# Mutational series of a minibinder against the lactose-specific PTS IIa component

The target was the lactose-specific IIa component of the PTS system from Bacillota.

Target sequence: MSLIAGAGDSKSDSMEAIIAAKKGDFQAARDFIEKASASMEKTHEIQTQLIRDEMTGNSRETTLLMVHAQDHLCSAQLLRDLAIEFTDLYELVMKGREKE

Starting binder sequence: SDKEESVTFEIYMRFGGKVFLARADVEITFKDDGTTTLNFDITLTDSDGKVVVLKETKTFDASGLSPENARMKAHFLARMISDQNTYDMVKANA

Computed backbone of the complex, before any changes:
């Protein structure tokens, strides 16, 4: 559950970054990207502990929920990377319009 | 006799103003002794063309698991460890 919650926080901040960039507020966009990155760092710390638990013989069944949580982590990482790309693209486009 | 599977992950990450591509090749061996071995071969390439390689072996006891659950755990760990190693490699090389 904490993997899903941390990934969810990062996804939300990534979407807020895209929304801000679309409005031309590039400082807010980058602030949201920084928040998304912090959530990903905390989520990776949780993932490290989960890996340790699984490797040390604290055997429990791997559940579909655990697999689903990993999918959320992967999609959150991708969305953060795309938020950076969208922010850069909107900035480039809007700087070109300023020169017109 | 041992049974083998392989899986490949491609992982893209932007970090520190750079773009990284990782290819993680994982060989999974389900051994007759009840253990499962994961052999990782991870190549990280940055946008400047710099290449870093990590090779790692992990083993866990699957003797208390059904074959279905052992496979599920192996694929789960293959993905999780590949993602975490890639993240660590990116941070070290950004």
């Amino acid at each position: 559950m904490s993997l899903i919650a941390g990934a969810g926080d990062s996804k939300s901040d990534s979407m807020e970054a895209i929304i801000a960039a679309k409005k031309g507020d590039f400082q807010a966009a980058r602030d949201f990207i920084e928040k998304a990155s912090a959530s990903m760092e905390k989520t990776h710390e949780i993932q490290t502990q989960l890996i340790r638990d699984e490797m040390t013989g604290n055997s429990r069944e791997t559940t579909l929920l655990m697999v689903h949580a990993q999918d959320h982590l992967c999609s959150a990482q991708l969305l953060r990377d795309l938020a950076i790309e969208f922010t850069d693209l909107y900035e480039l486009v809007m700087k070109g319009r300023e020169k017109e | 006799s041992d049974k083998e599977e392989s899986v490949t992950f491609e992982i893209y990450m932007r970090f520190g103003g750079k773009v990284f591509l990782a290819r993680a090749d994982v060989e999974i061996t389900f051994k007759d002794d009840g253990t499962t071995t994961l052999n990782f071969d991870i190549t990280l390439t940055d946008s400047d063309g710099k290449v870093v390689v990590l090779k790692e072996t992990k083993t866990f006891d699957a003797s208390g698991l059904s074959p279905e659950n052992a496979r599920m755990k192996a694929h789960f760990l293959a993905r999780m460890i590949s993602d975490q190693n890639t993240y660590d490699m990116v941070k070290a090389n950004a």

All structures and effects on binding described here were computed predictions, not measurements.

(1) K58M+Q84G changed binder Lys58, a strand residue that grazed target Met55, and helix residue Gln84, which hydrogen-bonded to target His44 and Thr48 and rested on Ile51. The pair made for a worse predicted binder, and the starting design remained the current lead. The variant could not be placed reliably on the target. Glycine may have destabilized the helix, although neither mutation was tested alone.

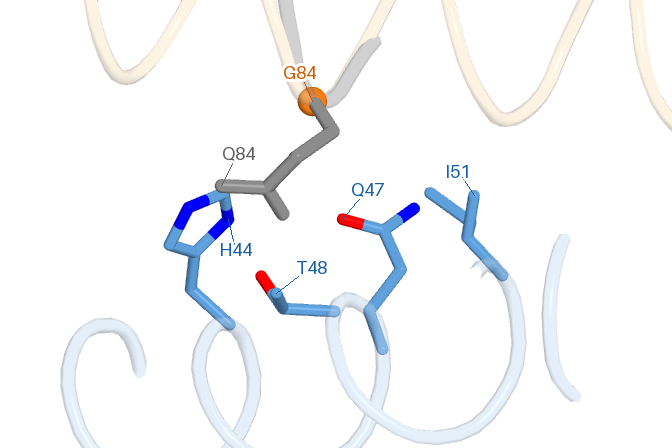
Q84G near target His44, Gln47, Thr48 and Ile51, with the old side chain in gray, the new residue in orange and target residues in blue. These views use one predicted model apiece and draw its polar contacts as dashes; the text goes by what most predictions agree on, which may be fewer bonds.

(2) F15E+V19S replaced binder Phe15 and Val19, on the first and second strands, neither of which touched the target consistently. Predicted affinity went sharply up, and the variant became the current lead. Glu15 formed a salt bridge with target Arg80, whereas Ser19 found no regular partner. Binder Arg79 gained a salt bridge to target Asp71, and binder Asp83 and Gln84 gained hydrogen bonds to target Gln47, while the Asp83 bond to target Gln70 and a bridge to target Glu41 lapsed. Better charge pairing plausibly contributed, but the gain belonged to the two mutations jointly.

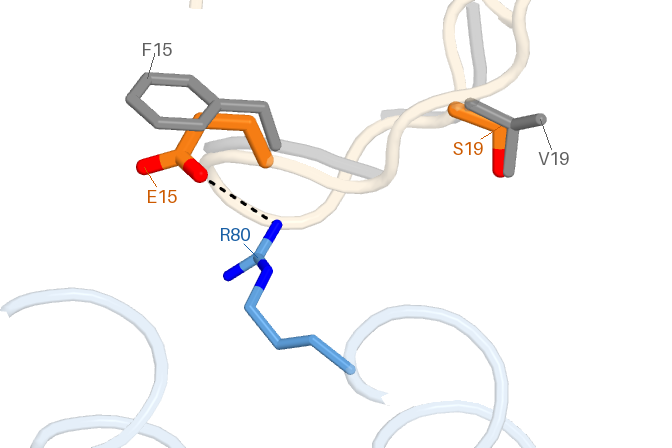
F15E+V19S, shown with target Arg80.

(3) T59V altered binder Thr59, on the fourth strand, which only brushed target Met55. The variant was expected to bind about as tightly as the current lead and was not kept. Val59 made the same marginal contact, suggesting that the threonine hydroxyl mattered little. Binder Arg79 lost its bridge to target Asp71 without evident cost.

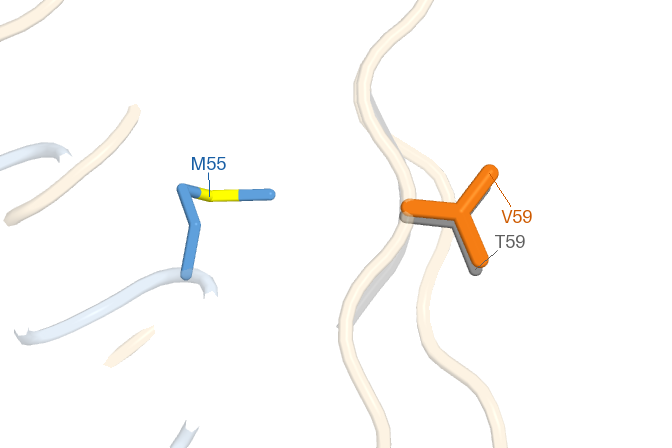
T59V beside target Met55.

(4) Y87R replaced binder Tyr87, a helix residue lying against target His44. Taken on its own, it appeared to disfavor modelled binding and was dropped. Arg87 still touched target His44 and hydrogen-bonded to it and to Gln47, but binder Gln84 and Asp83 lost their respective bonds to those residues. Despite new contacts elsewhere, a flexible, charged chain may have been a poor substitute for the aromatic ring.

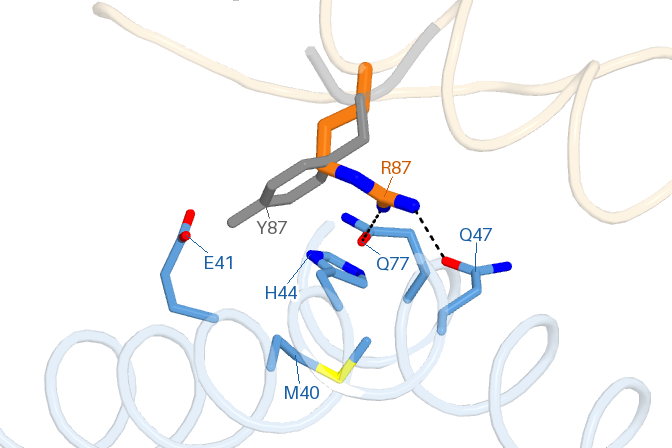
Y87R among target Met40, Glu41, His44, Gln47 and Gln77.

(5) K73T+R79E changed two basic residues on the binder helix. Lys73 had engaged target Glu54 through packing, a salt bridge and a hydrogen bond to its backbone, while Arg79 had touched target Gln70 and paired with Asp71. The combination made for a far worse predicted binder and was discarded. No dependable binding geometry emerged. Removing both bridges and placing an acid near target Asp71 probably spoiled the charge match.

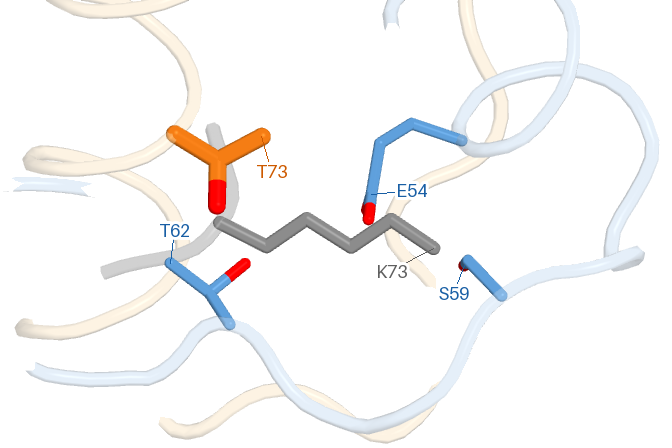
K73T, with the variant laid onto the earlier design's pose, near target Glu54, Ser59 and Thr62.

(6) I81L+Y87E altered binder helix residues Ile81 and Tyr87, which contacted target Ile51 and His44, respectively. Computed affinity went steeply down, so the current lead stood. Leu81 still met target Ile51, and Glu87 hydrogen-bonded to target His44, but the helix lost polar links to target Gln47 and Asp71. Loss of the ring was again a plausible cause, though the altered branching at position 81 could also have mattered.

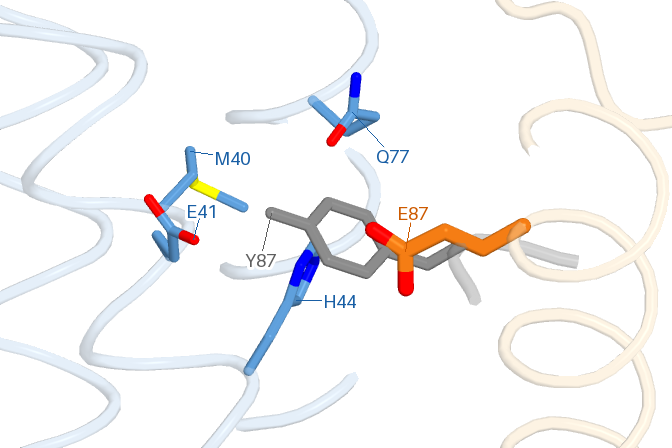
Y87E with target Met40, Glu41, His44 and Gln77.

(7) M13Y+E15Y replaced first-strand binder residues Met13, which leaned on target Gln77, and Glu15, the partner of target Arg80. The variant was expected to bind more weakly than the current lead and was set aside. Each tyrosine packed against its predecessor's partner, but the salt bridge was gone. The missing negative charge was a likely reason, although added bulk at position 13 could not be excluded.

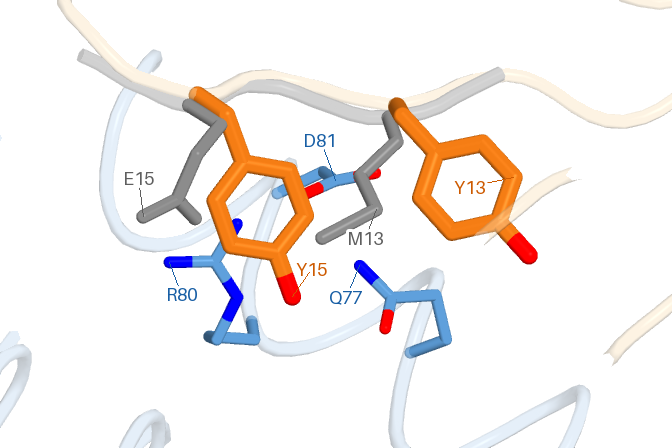
M13Y+E15Y alongside target Gln77, Arg80 and Asp81.

(8) R14S+I81L changed binder Ile81, next to target Ile51, and first-strand Arg14. The arginine had made backbone hydrogen bonds with target Arg80 and Asp81, packed against Asp81, Ile84 and Glu85, and formed salt bridges with Glu85 and Asp88. Together, the mutations appeared to disfavor predicted binding strongly, and neither was retained. The arrangement of the complex was uncertain. Serine was presumably unable to satisfy this acidic patch, but I81L had also featured in the large decline of variant 6.

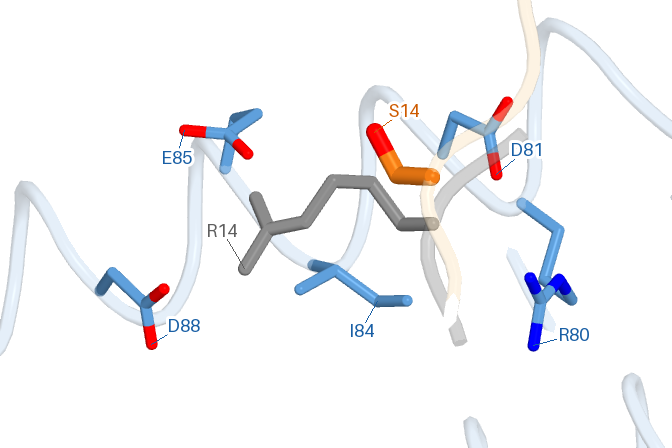
R14S facing target Arg80, Asp81, Ile84, Glu85 and Asp88.

(9) D83H+Q84S replaced adjacent binder helix residues that both hydrogen-bonded to target Gln47; Gln84 also engaged target His44 and Ile51. The pair made for a better predicted binder and became the current lead. His83 settled against target Leu73 and Cys74, while Ser84 made only glancing contacts. New hydrogen bonds joined binder Met80 to target Gln47, through the backbone, and binder Asp88 to target His44. The histidine ring may have supplied new packing while the small serine left room for its neighbors.

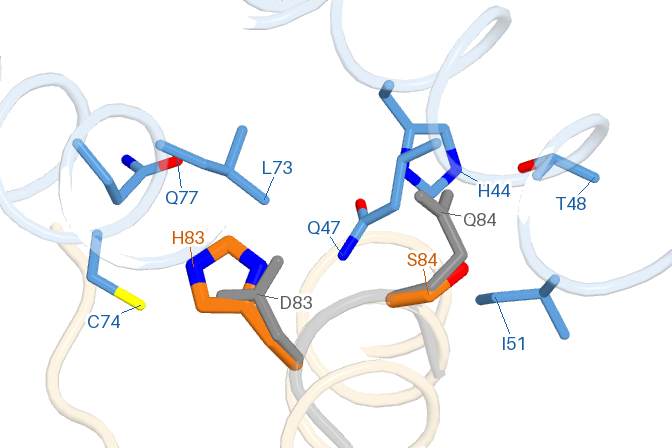
D83H+Q84S amid target His44, Gln47, Thr48, Ile51, Leu73, Cys74 and Gln77.

(10) K73V+R79Q put neutral side chains in place of binder Lys73 and Arg79, the salt-bridge partners of target Glu54 and Asp71. Predicted affinity fell sharply, and the variant was rejected. Its position on the target could not be assigned with confidence. Since no acid was introduced, simply losing these long, basic side chains could explain both this result and variant 5, with their separate contributions unresolved.

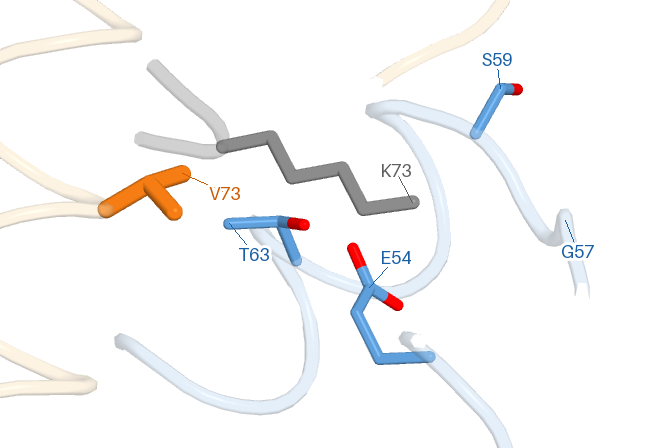
K73V near target Glu54, Gly57, Ser59 and Thr63.

(11) I81N+S84T changed binder Ile81, which rested on target Ile51, and Ser84, which skimmed target His44, Gln47, Thr48 and Ile51. Weaker binding was expected than for the current lead, which was kept. Asn81 still touched target Ile51, and Thr84 pressed against target His44, Gln47 and Ile51. A polar amide may have suited the hydrophobic contact poorly, or the β-branched threonine may have strained the helix.

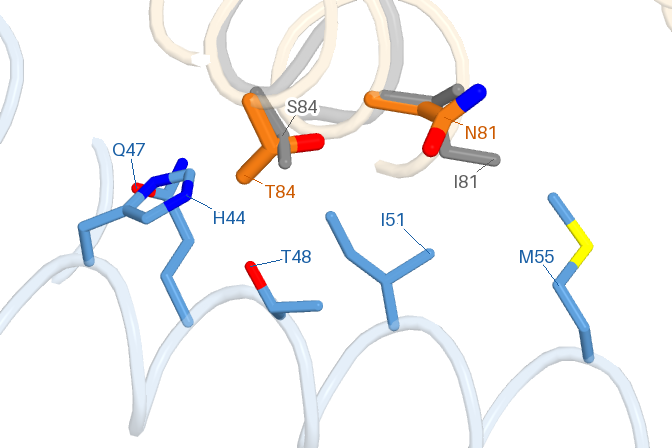
I81N+S84T with target His44, Gln47, Thr48, Ile51 and Met55.

(12) E15D shortened the binder side chain paired with target Arg80. Taken on its own, it appeared neutral for computed binding, and Glu15 was retained. Asp15 preserved the salt bridge, suggesting that charge mattered more here than length.

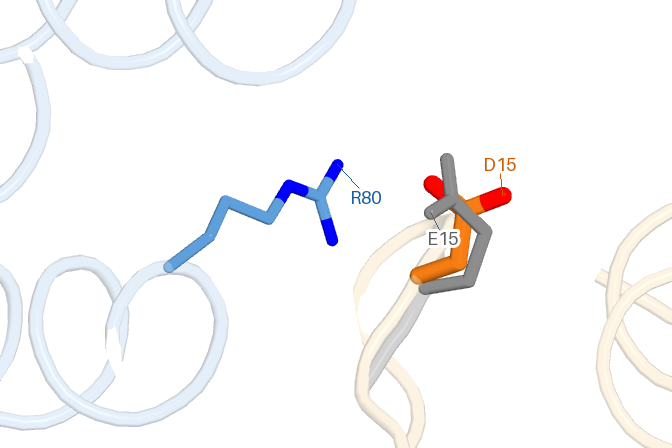
E15D opposite target Arg80.

(13) F76Y+S84L altered the lightly engaged binder Ser84 and helix residue Phe76, which lay against target Leu50, Met66, Val67 and Gln70. The mutations made for a far worse predicted binder and were not adopted. Tyr76 touched target Thr62, Met66 and Gln70 but no longer Leu50 or Val67, while Leu84 met target His44, Gln47 and Ile51. Binder His83 lost contact with target Leu73. The hydroxyl may have been unwelcome in a nonpolar patch, and leucine may have crowded position 84.

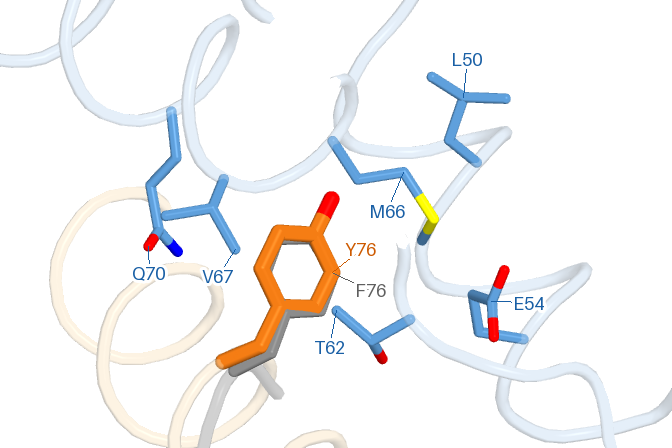
F76Y among target Leu50, Glu54, Thr62, Met66, Val67 and Gln70.

(14) F76L+S84R changed the same binder residues, Phe76 in the patch around target Met66 and Ser84 near target His44. Predicted affinity was essentially flat, leaving the current lead in place. Leu76 contacted target Met66 and Val67, and Arg84 lay against target His44 and hydrogen-bonded to Thr48. Binder Asp88 lost its bond to target His44, and binder Lys73 its bridge to target Glu54, so gains and losses may have cancelled.

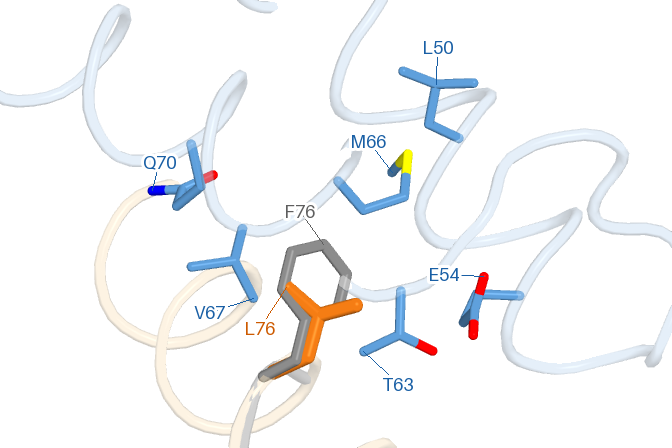
F76L with target Leu50, Glu54, Thr63, Met66, Val67 and Gln70.

(15) F76L alone replaced the binder ring that touched target Leu50, Met66, Val67 and Gln70. The variant was expected to bind more tightly and became the current lead. Leu76 retained target Met66 and Val67, while binder Met80 took over the contact with target Leu50. A smaller hydrophobic residue probably fitted this patch better, and the comparison implied that S84R had offset the benefit in variant 14.

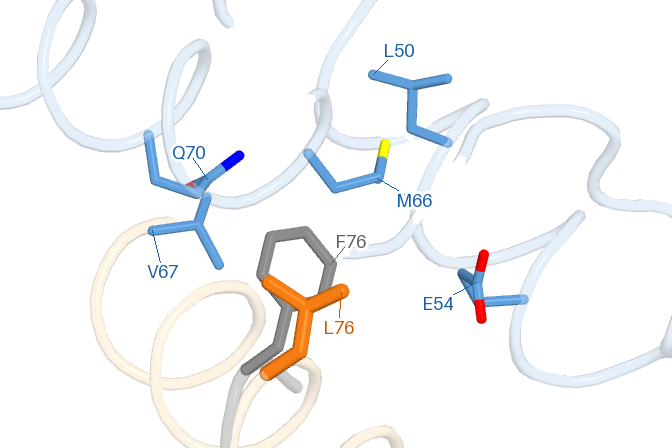
F76L beside target Leu50, Glu54, Met66, Val67 and Gln70.

(16) M72Q+M80T replaced two binder helix methionines: Met72, against target Thr63, and Met80, which spanned target Gln47, Leu50, Ile51, Met66 and Gln70. Together they appeared to disfavor modelled binding and were not carried forward. Gln72 had no persistent contact, and Thr80 kept the methionine's partners except target Leu50. Reduced hydrophobic packing was the likely cost.

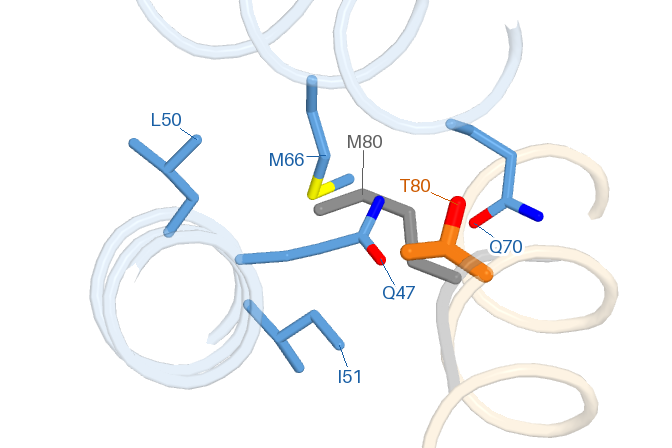
M80T surrounded by target Gln47, Leu50, Ile51, Met66 and Gln70.

(17) M80T alone shortened binder Met80, between target Leu50 and Met66, leaving Met72 intact. It made for a worse predicted binder and was not kept. Thr80 reached target Gln47, Ile51 and Met66 but not Leu50 or Gln70, suggesting that threonine was too short and polar to fill the site.

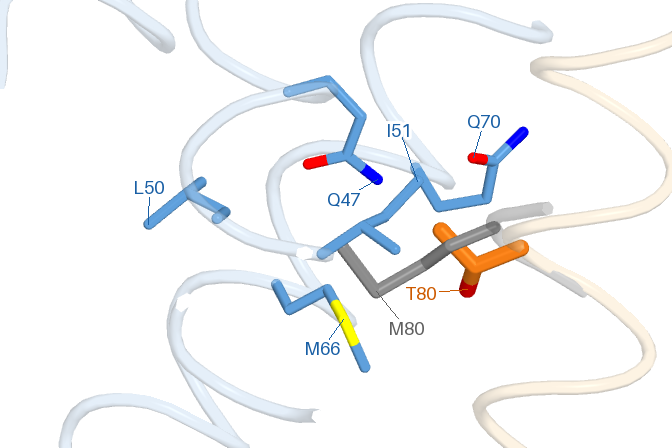
M80T shown with target Gln47, Leu50, Ile51, Met66 and Gln70.

The best design overall was variant 15, carrying F15E+V19S+F76L+D83H+Q84S. Its interface was modelled with confidence, and it was predicted to bind far better than the starting design.

Final binder sequence: SDKEESVTFEIYMREGGKSFLARADVEITFKDDGTTTLNFDITLTDSDGKVVVLKETKTFDASGLSPENARMKAHLLARMISHSNTYDMVKANA

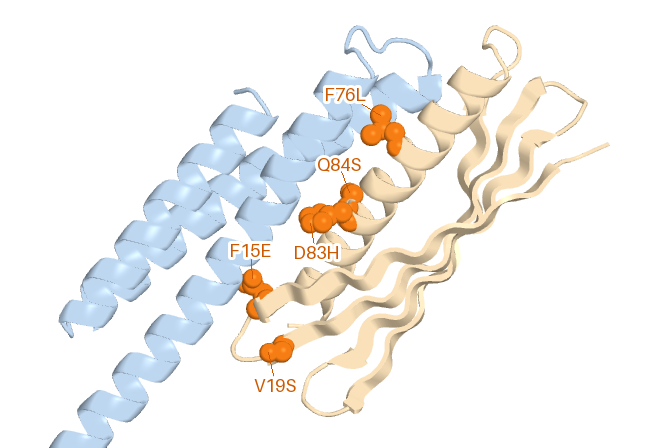
The whole final complex, with the target in pale blue, the binder in pale orange and side chains that differ from the start as orange spheres.

On the binder's first strand, the predictions favored complementary charges: Arg14 facing target Glu85 and Asp88, and either acid at position 15 facing target Arg80. Along the binder helix, they favored nonpolar packing, with a compact Leu76 on target Met66 and Val67, a long Met80 reaching target Leu50, and Ile81 on target Ile51. Around this core, the preferred designs had basic Lys73 and Arg79 near target Glu54 and Asp71, His83 against target Leu73 with a small Ser84 beside it, and aromatic Tyr87 on target His44. Support for binder positions 14, 73, 79, 81 and 83 came only from paired mutations. The predictions argued against stripping the binder's complementary charges, shortening Met80 to threonine or exchanging Tyr87 for a charged residue, and more tentatively against tyrosine at position 76 or a bulky residue at 84 beside His83.